Researcher: The target is a bacterial short chain dehydrogenase.

Target sequence: MEITLTNKTAFVTGGNIGIGRAVSLALARSGADVALTYHSHREEGEKTAEAISRLGGKPIRIIWMQPTVHK

Starting binder sequence: DKLTLEPFYDVDEGKLVFLFRFSEDISVRIEVDELPSGTKVAKIFIYVKGEPEPLPVFIFYDSDKDLENILNVTLNLLDVVEKELQ

Folding the sequences together gives this model.
């Protein structure tokens, strides 16, 4: 594992599931803090954030909510 | 042997663009930009065959040495994406 992104922040859209999750974990393995953006699959987002932490990276959760009228 | 590299400089937008094919299913476009503060951003767009939109990965950095590291990490990301497709 090559740790070349220490103290860098990577922003991954849809980083909670699928290919985005795999990329998020790879960035964490490289030493980056990972900002995950997503609007669904919140449980998977938490699991991905935990995995990032176990790899030594700092997860930053950015939960995107679609514009809606709250009533 | 997995790569086709086609770098170019976009003179009209004043930014460096790297475009290469990692495999038949995966390619990448990297745009390098600089914020007014001097902070740089590598905007990495990973294209996967069969997906309607690329996966955007933005990495903020401060020096040209960091860019070399980011390019190397990008190759690792593409390898990870390829394995995920299998």
């Amino acid at each position: 594992m090559e740790i070349t992104l220490t103290n860098k922040t990577a922003f991954v859209t849809g980083g909670n599931i699928g290919i985005g999750r795999a990329v998020s974990l790879a960035l964490a393995r490289s030493g980056a803090d990972v900002a995950l953006t997503y609007h669904s699959h919140r449980e998977e987002g938490e699991k991905t954030a935990e995995a990032i932490s176990r790899l030594g990276g700092k997860p930053i959760r950015i939960i995107w909510m679609q514009p809606t009228v709250h009533k | 042997d997995k790569l086709t590299l086609e770098p170019f400089y976009d003179v009209d937008e004043g930014k460096l663009v790297f475009l290469f094919r990692f495999s038949e299913d995966i390619s990448v476009r990297i745009e390098v930009d600089e914020l007014p503060s001097g902070t740089k951003v590598a905007k990495i767009f990973i294209y996967v065959k069969g997906e309607p939109e690329p996966l955007p990965v933005f990495i903020f950095y401060d020096s040209d040495k960091d860019l070399e590291n980011i390019l190397n990490v990008t190759l690792n990301l593409l390898d990870v994406v390829e394995k995920e497709l299998q």

Modeller: All structures and binding outcomes here are computed predictions, with no measurements behind them.

Researcher: What does L55R/I59V/F60R/E84D do to the starting binder?

Modeller: It is predicted to be severely damaging. In the starting binder, Leu55, Ile59 and Phe60 share a strand: Leu55 rests against target Ile19, Gly20 and Val23, Ile59 meets target Ala10, and Phe60 pairs its backbone with target Thr9. The binder's helix brings Glu84 against target Ala22. The candidate cannot be placed reliably, so no single replacement takes the blame.

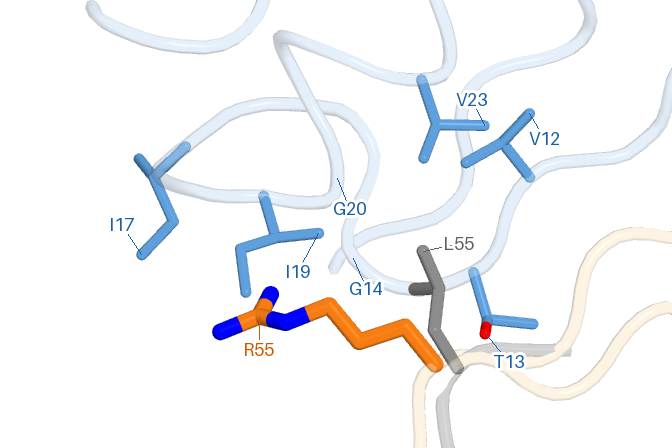
L55R is shown with the old side chain gray, the new one orange, and target residues including Ile19, Gly20 and Val23 blue. Only one of the repeated predictions is pictured each time, with dashes for its possible hydrogen bonds; the text follows the consensus of the predictions, so the two can differ.

Researcher: What about I70H, in the binder's helix?

Modeller: Computed binding goes down sharply. Ile70 only grazes target Leu5, and histidine makes no lasting contact. Binder Asn69 and Val73 lose target Thr4 and Ser30 respectively, while binder Asn72 picks up target Ile3. Isoleucine may help seat the helix.

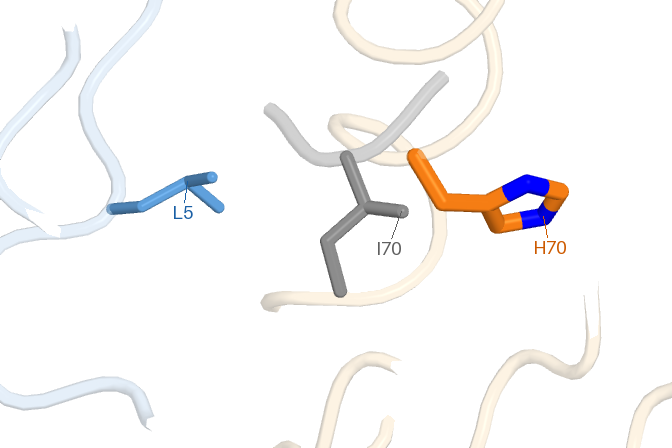
I70H is shown beside target Leu5.

Researcher: And V48F/I59M/N69V/L77Q?

Modeller: That is computed to be highly unfavorable, and no dependable bound structure emerges. Originally, binder Val48 brushes target Ile19, Ile59 meets target Ala10, Asn69 meets target Thr4, and Leu77 covers target Val23, Ala26 and Leu27. Polar glutamine plausibly suits that greasy patch poorly, but its effect is not isolated.

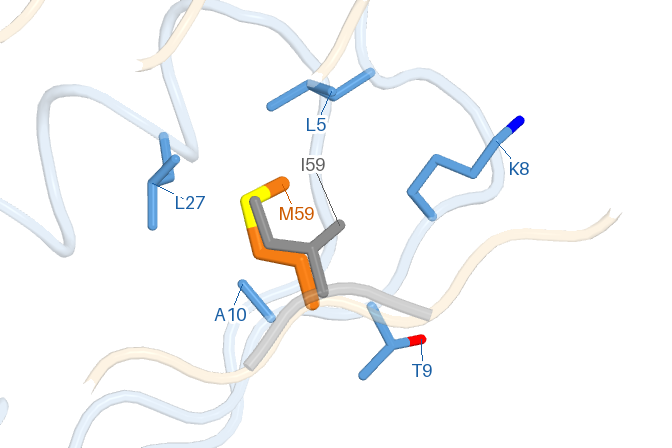
I59M is shown near target Leu5, Ala10 and Leu27.

Researcher: How does V17I/Y47F/E51D/N69D fare?

Modeller: It is predicted to be tolerated, without gain, so the starting binder remains the current lead. The first three replacements are conservative and have no persistent target contact before or after. Binder Asp69 lies against target Thr4, as the similarly shaped asparagine does.

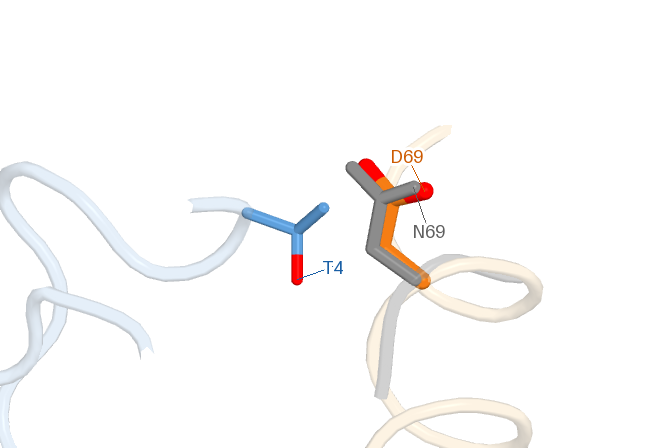
N69D is shown beside target Thr4.

Researcher: What happens with P56R/F58M/V80F/L85F?

Modeller: Computed binding is about level, and the candidate is not kept. Binder positions 56 and 58 retain their backbone hydrogen bonds to target Thr13 and Phe11, which need no particular side chain. Met58 also leans on target Phe11, while position 80 loses target Ala22 and binder Phe60 loses its bond to target Thr9. Position 85 still just skims target Ile19.

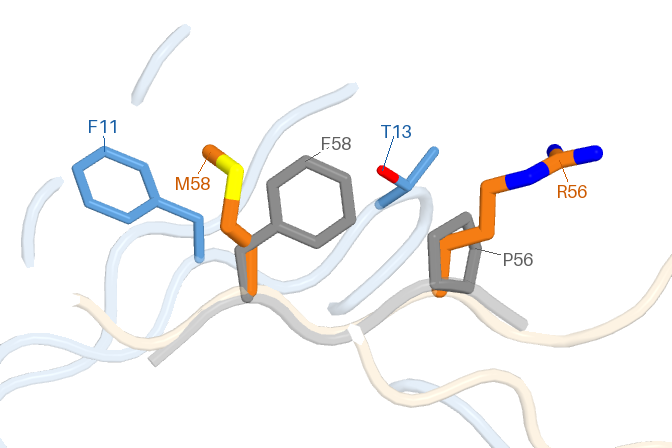
P56R/F58M is shown with target Phe11 and Thr13.

Researcher: What does F22K do, on the binder's second strand?

Modeller: It is predicted to be advantageous, and this candidate becomes the current lead. Neither side chain holds a target contact. Elsewhere, binder Val80 gains target Ala26 and Leu85 settles against target Ile19, while Phe60 gives up its backbone bond to target Thr9. The benefit may come indirectly, through how the helix sits.

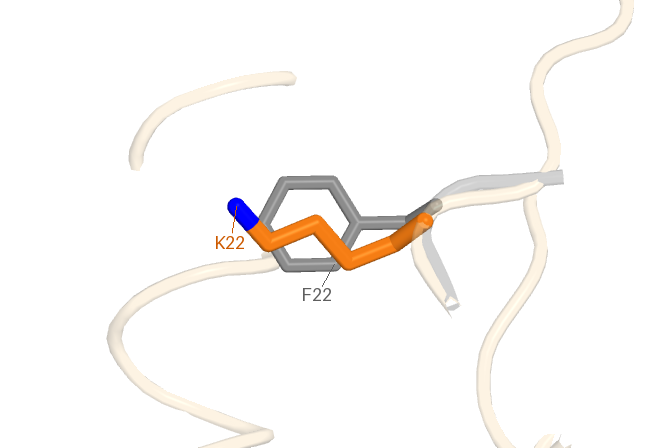
F22K is shown with no target residue close enough to draw.

Researcher: And adding K15R/F60P/N76E/K83E?

Modeller: Computed binding goes up, so all four join Lys22 in the current lead. Binder Pro60 keeps phenylalanine's contact with target Phe11, Glu76 keeps asparagine's with target Met1, and positions 15 and 83 stay unengaged. A salt bridge appears between binder Asp62 and target Lys8. That charge pair may contribute, but no one replacement can be credited.

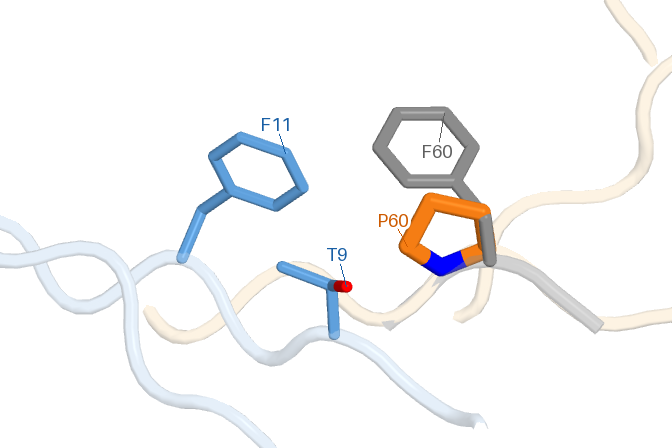
F60P is shown with target Thr9 and Phe11.

Researcher: What about I70D?

Modeller: The predicted effect is negative. Asp70 trades a light touch on target Leu5 for a salt bridge to target Lys8, which also bonds to binder Pro60's backbone. However, binder Asp62 loses its own bridge, Ile59 leaves target Ala10 and Pro60 leaves target Phe11. Together with I70H, this suggests that a nonpolar residue here supports the surrounding interface.

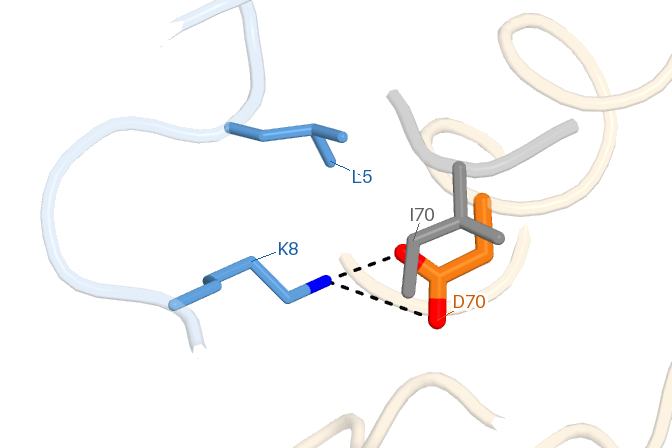
I70D is shown with target Leu5 and Lys8.

Researcher: How does P56V/V57M/E76F/L77Y compare?

Modeller: It is predicted to be very harmful, leaving the bound arrangement uncertain. In the current lead, Pro56 meets target Thr13, Val57 target Val12, Glu76 target Met1, and Leu77 target Val23 and Leu27. Larger side chains at 57 and 77 might crowd the interface, though the four replacements cannot be separated.

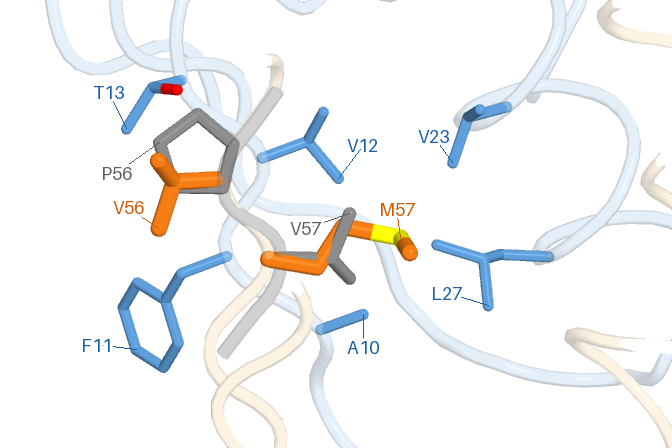
P56V/V57M is shown near target Val12, Thr13, Val23 and Leu27.

Researcher: And K40P, on the binder's fourth strand?

Modeller: It is predicted to be harmless, but is not carried forward. Neither residue engages the target steadily. Proline often disrupts strands, yet this site seems to accommodate it.

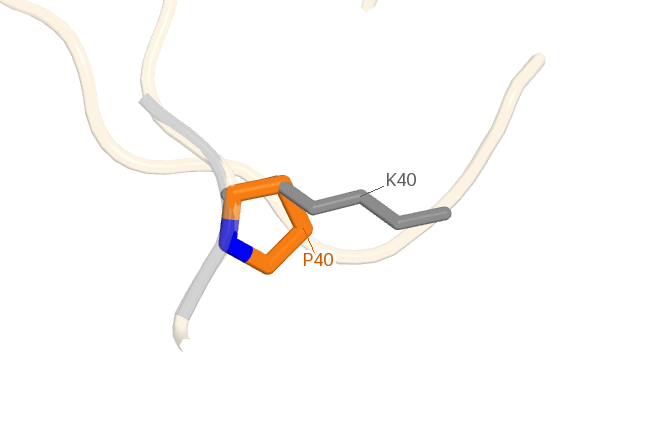
K40P is shown with no target residue in drawing range.

Researcher: What does L55P do?

Modeller: Computed binding goes down. Leu55 reaches Ile19, Gly20 and Val23 on the target's helix, whereas proline touches target Thr13 instead. Binder Val48 also loses target Ile19, and Pro56 exchanges its backbone pairing and packing with target Thr13 for a different hydrogen bond. Leucine's nonpolar reach probably matters here.

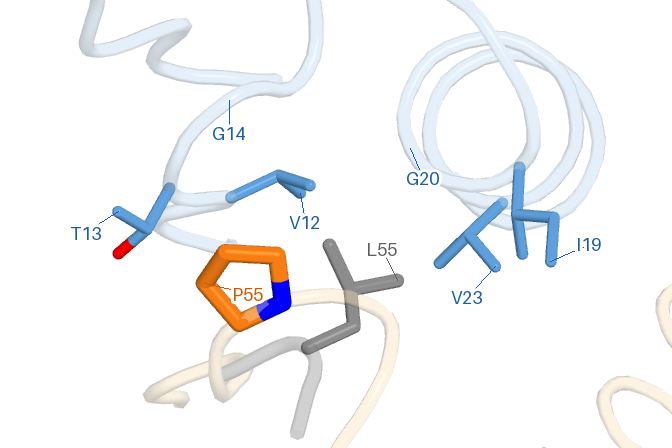
L55P is shown near target Thr13, Ile19, Gly20 and Val23.

Researcher: What about V32A?

Modeller: The predicted effect is neutral, and the current lead stands. This position on the binder's third strand has no stable target contact with either residue, so trimming it removes nothing directly from the interface.

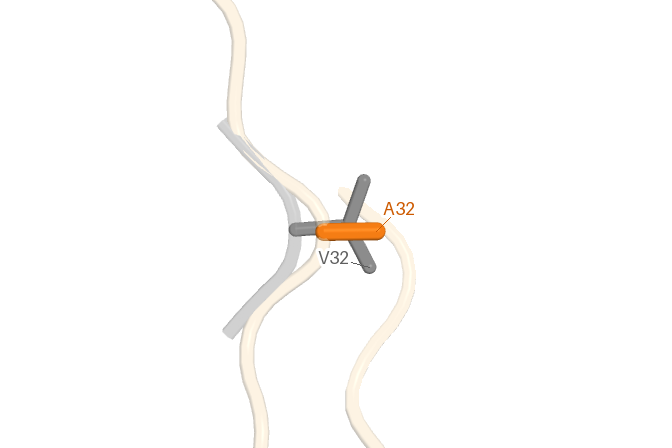
V32A is shown with no target residue near enough to include.

Researcher: And V57G?

Modeller: This replacement is computed to be unfavorable. Val57 sits against target Val12, while glycine only skims target Phe11 and Val12. Binder Phe58 gains target Phe11 and Leu77 gains target Ala26, evidently without compensating. Glycine removes nonpolar bulk and may also loosen the strand.

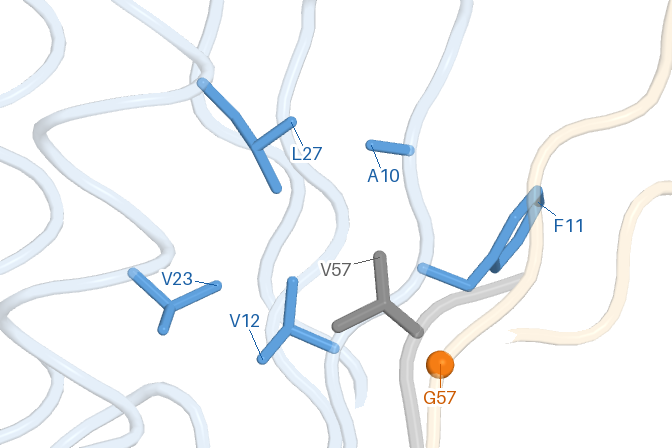
V57G is shown near target Phe11, Val12 and Val23.

Researcher: How does P56W/F58W/P60Y/V73L fare?

Modeller: It is predicted to be damaging. Both tryptophans preserve backbone pairing, Trp56 adds a bond to target Thr13, and Tyr60 swaps contact with target Phe11 for pairing with target Thr9. Position 73 keeps target Leu5 but exchanges target Ser30 for Met1. Meanwhile, binder Leu55 loses target Ile19, Asp62 its bridge to target Lys8, and Asn69 its hydrogen bond to target Thr4. Those losses may outweigh the added bonds.

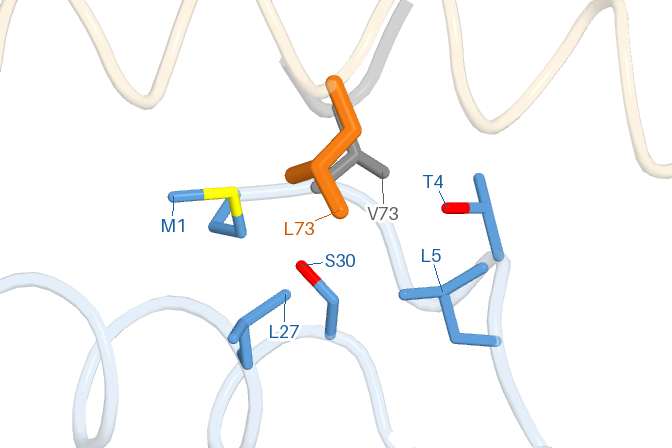
V73L is shown near target Met1, Leu5 and Ser30.

Researcher: What happens with I59S?

Modeller: Computed binding goes down steeply. Ile59 fits against target Ala10, while small, polar serine loses that contact and scarcely reaches target Thr9. Binder Phe58 gains contact with target Phe11, but the size of the drop from one replacement suggests that Ile59 is a hydrophobic anchor.

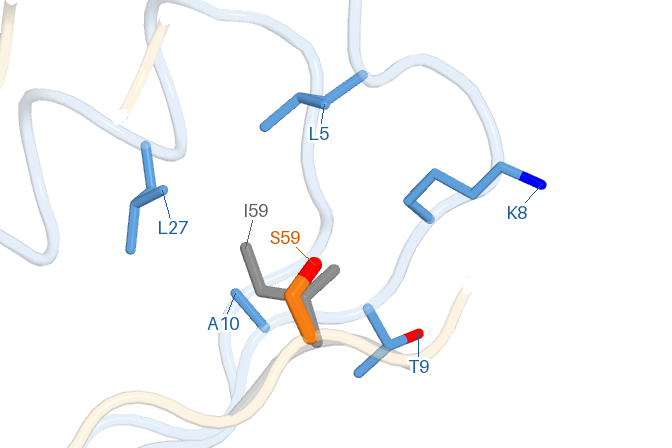
I59S is shown near target Thr9, Ala10 and Leu27.

Researcher: And L55R/F58W/D66S/E84N?

Modeller: The candidate is predicted to be harmful. Arg55 leaves the target's helix for target Thr13 and Gly14. Ser66 lacks aspartate's salt bridge to target Lys8, and Asn84 only brushes target Ala22, where glutamate contacts both it and target Ile19. Trp58 keeps the backbone pairing with target Phe11, and binder Pro56 adds a bond to target Thr13. Lost packing and lost charge pairing could both contribute.

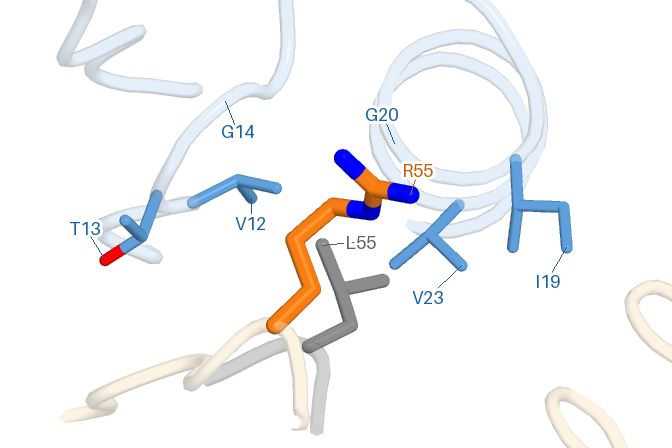
L55R is shown near target Thr13, Gly14, Ile19 and Val23.

Researcher: What does D12E do?

Modeller: Computed binding is essentially unchanged, so the binder keeps Asp12. The replacement preserves the negative charge in a loop position that makes no regular target contact either way.

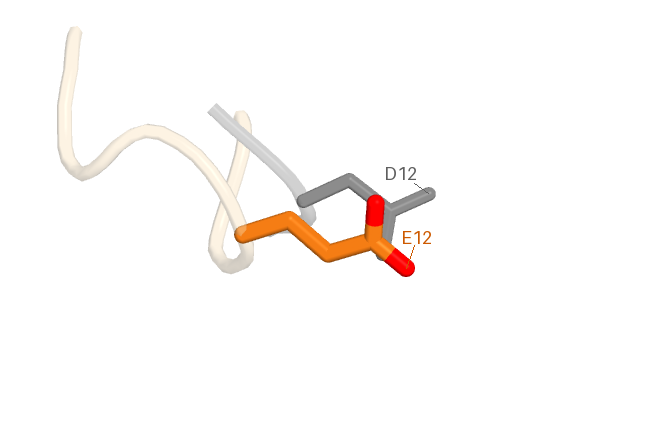
D12E is shown with no target residue close enough to appear.

Researcher: And E83K?

Modeller: It is predicted to be tolerated, and Glu83 stays. Neither residue at this binder helix position holds on to the target. Since this restores the starting lysine, K83E is probably not needed for the earlier gain.

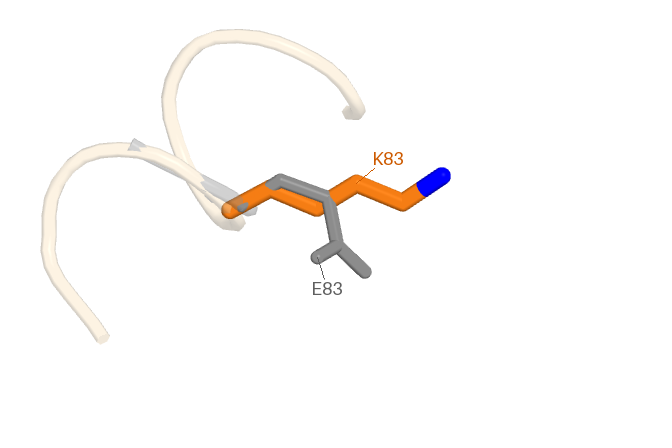
E83K is shown with no target residue within drawing distance.

Researcher: Which candidate is best overall?

Modeller: The current lead, carrying K15R/F22K/F60P/N76E/K83E, has better predicted binding than the start and a confidently modelled interface.

Its sequence is: DKLTLEPFYDVDEGRLVFLFRKSEDISVRIEVDELPSGTKVAKIFIYVKGEPEPLPVFIPYDSDKDLENILNVTLELLDVVEEELQ

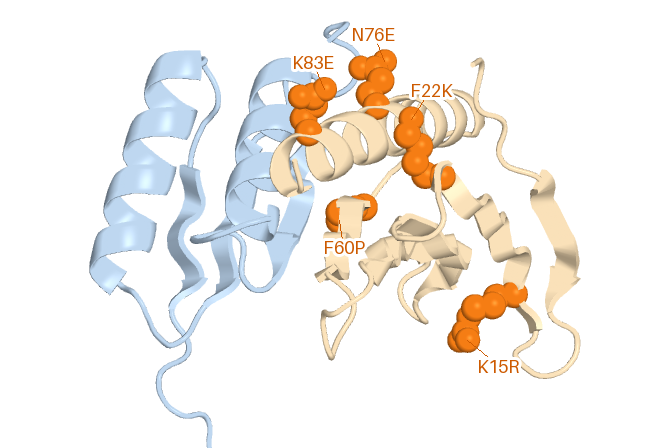
The whole final complex shows the target in pale blue, the binder in pale orange, and side chains that differ from the start as orange spheres.

Researcher: What does this target want from a binder?

Modeller: The predictions favor a binder strand that pairs with the target's strand, beside a helix covering its nonpolar surface. Binder positions 56 and 58 supply backbone bonds to target Thr13 and Phe11, and keep them with several side chains. Single replacements most clearly support hydrophobic Leu55 against the target's helix, Val57 against target Val12, and especially Ile59 against target Ala10, along with Ile70 despite its slight contact.

On the binder's helix, the favored model places nonpolar Val73, Leu77, Val80 and Val81 against a target surface that includes Leu5, Ile19, Ala22, Val23 and Leu27. Binder Asn69 hydrogen bonds to target Thr4, and acidic Asp62 and Asp66 pair with target Lys8, though none of these is tested alone. Away from the interface, lysine is favored over phenylalanine at binder position 22.

The predictions argue against proline at binder position 55, glycine at 57, serine at 59, and histidine or aspartate at 70. They also disfavor gaining a hydrogen bond or salt bridge at the cost of existing nonpolar packing.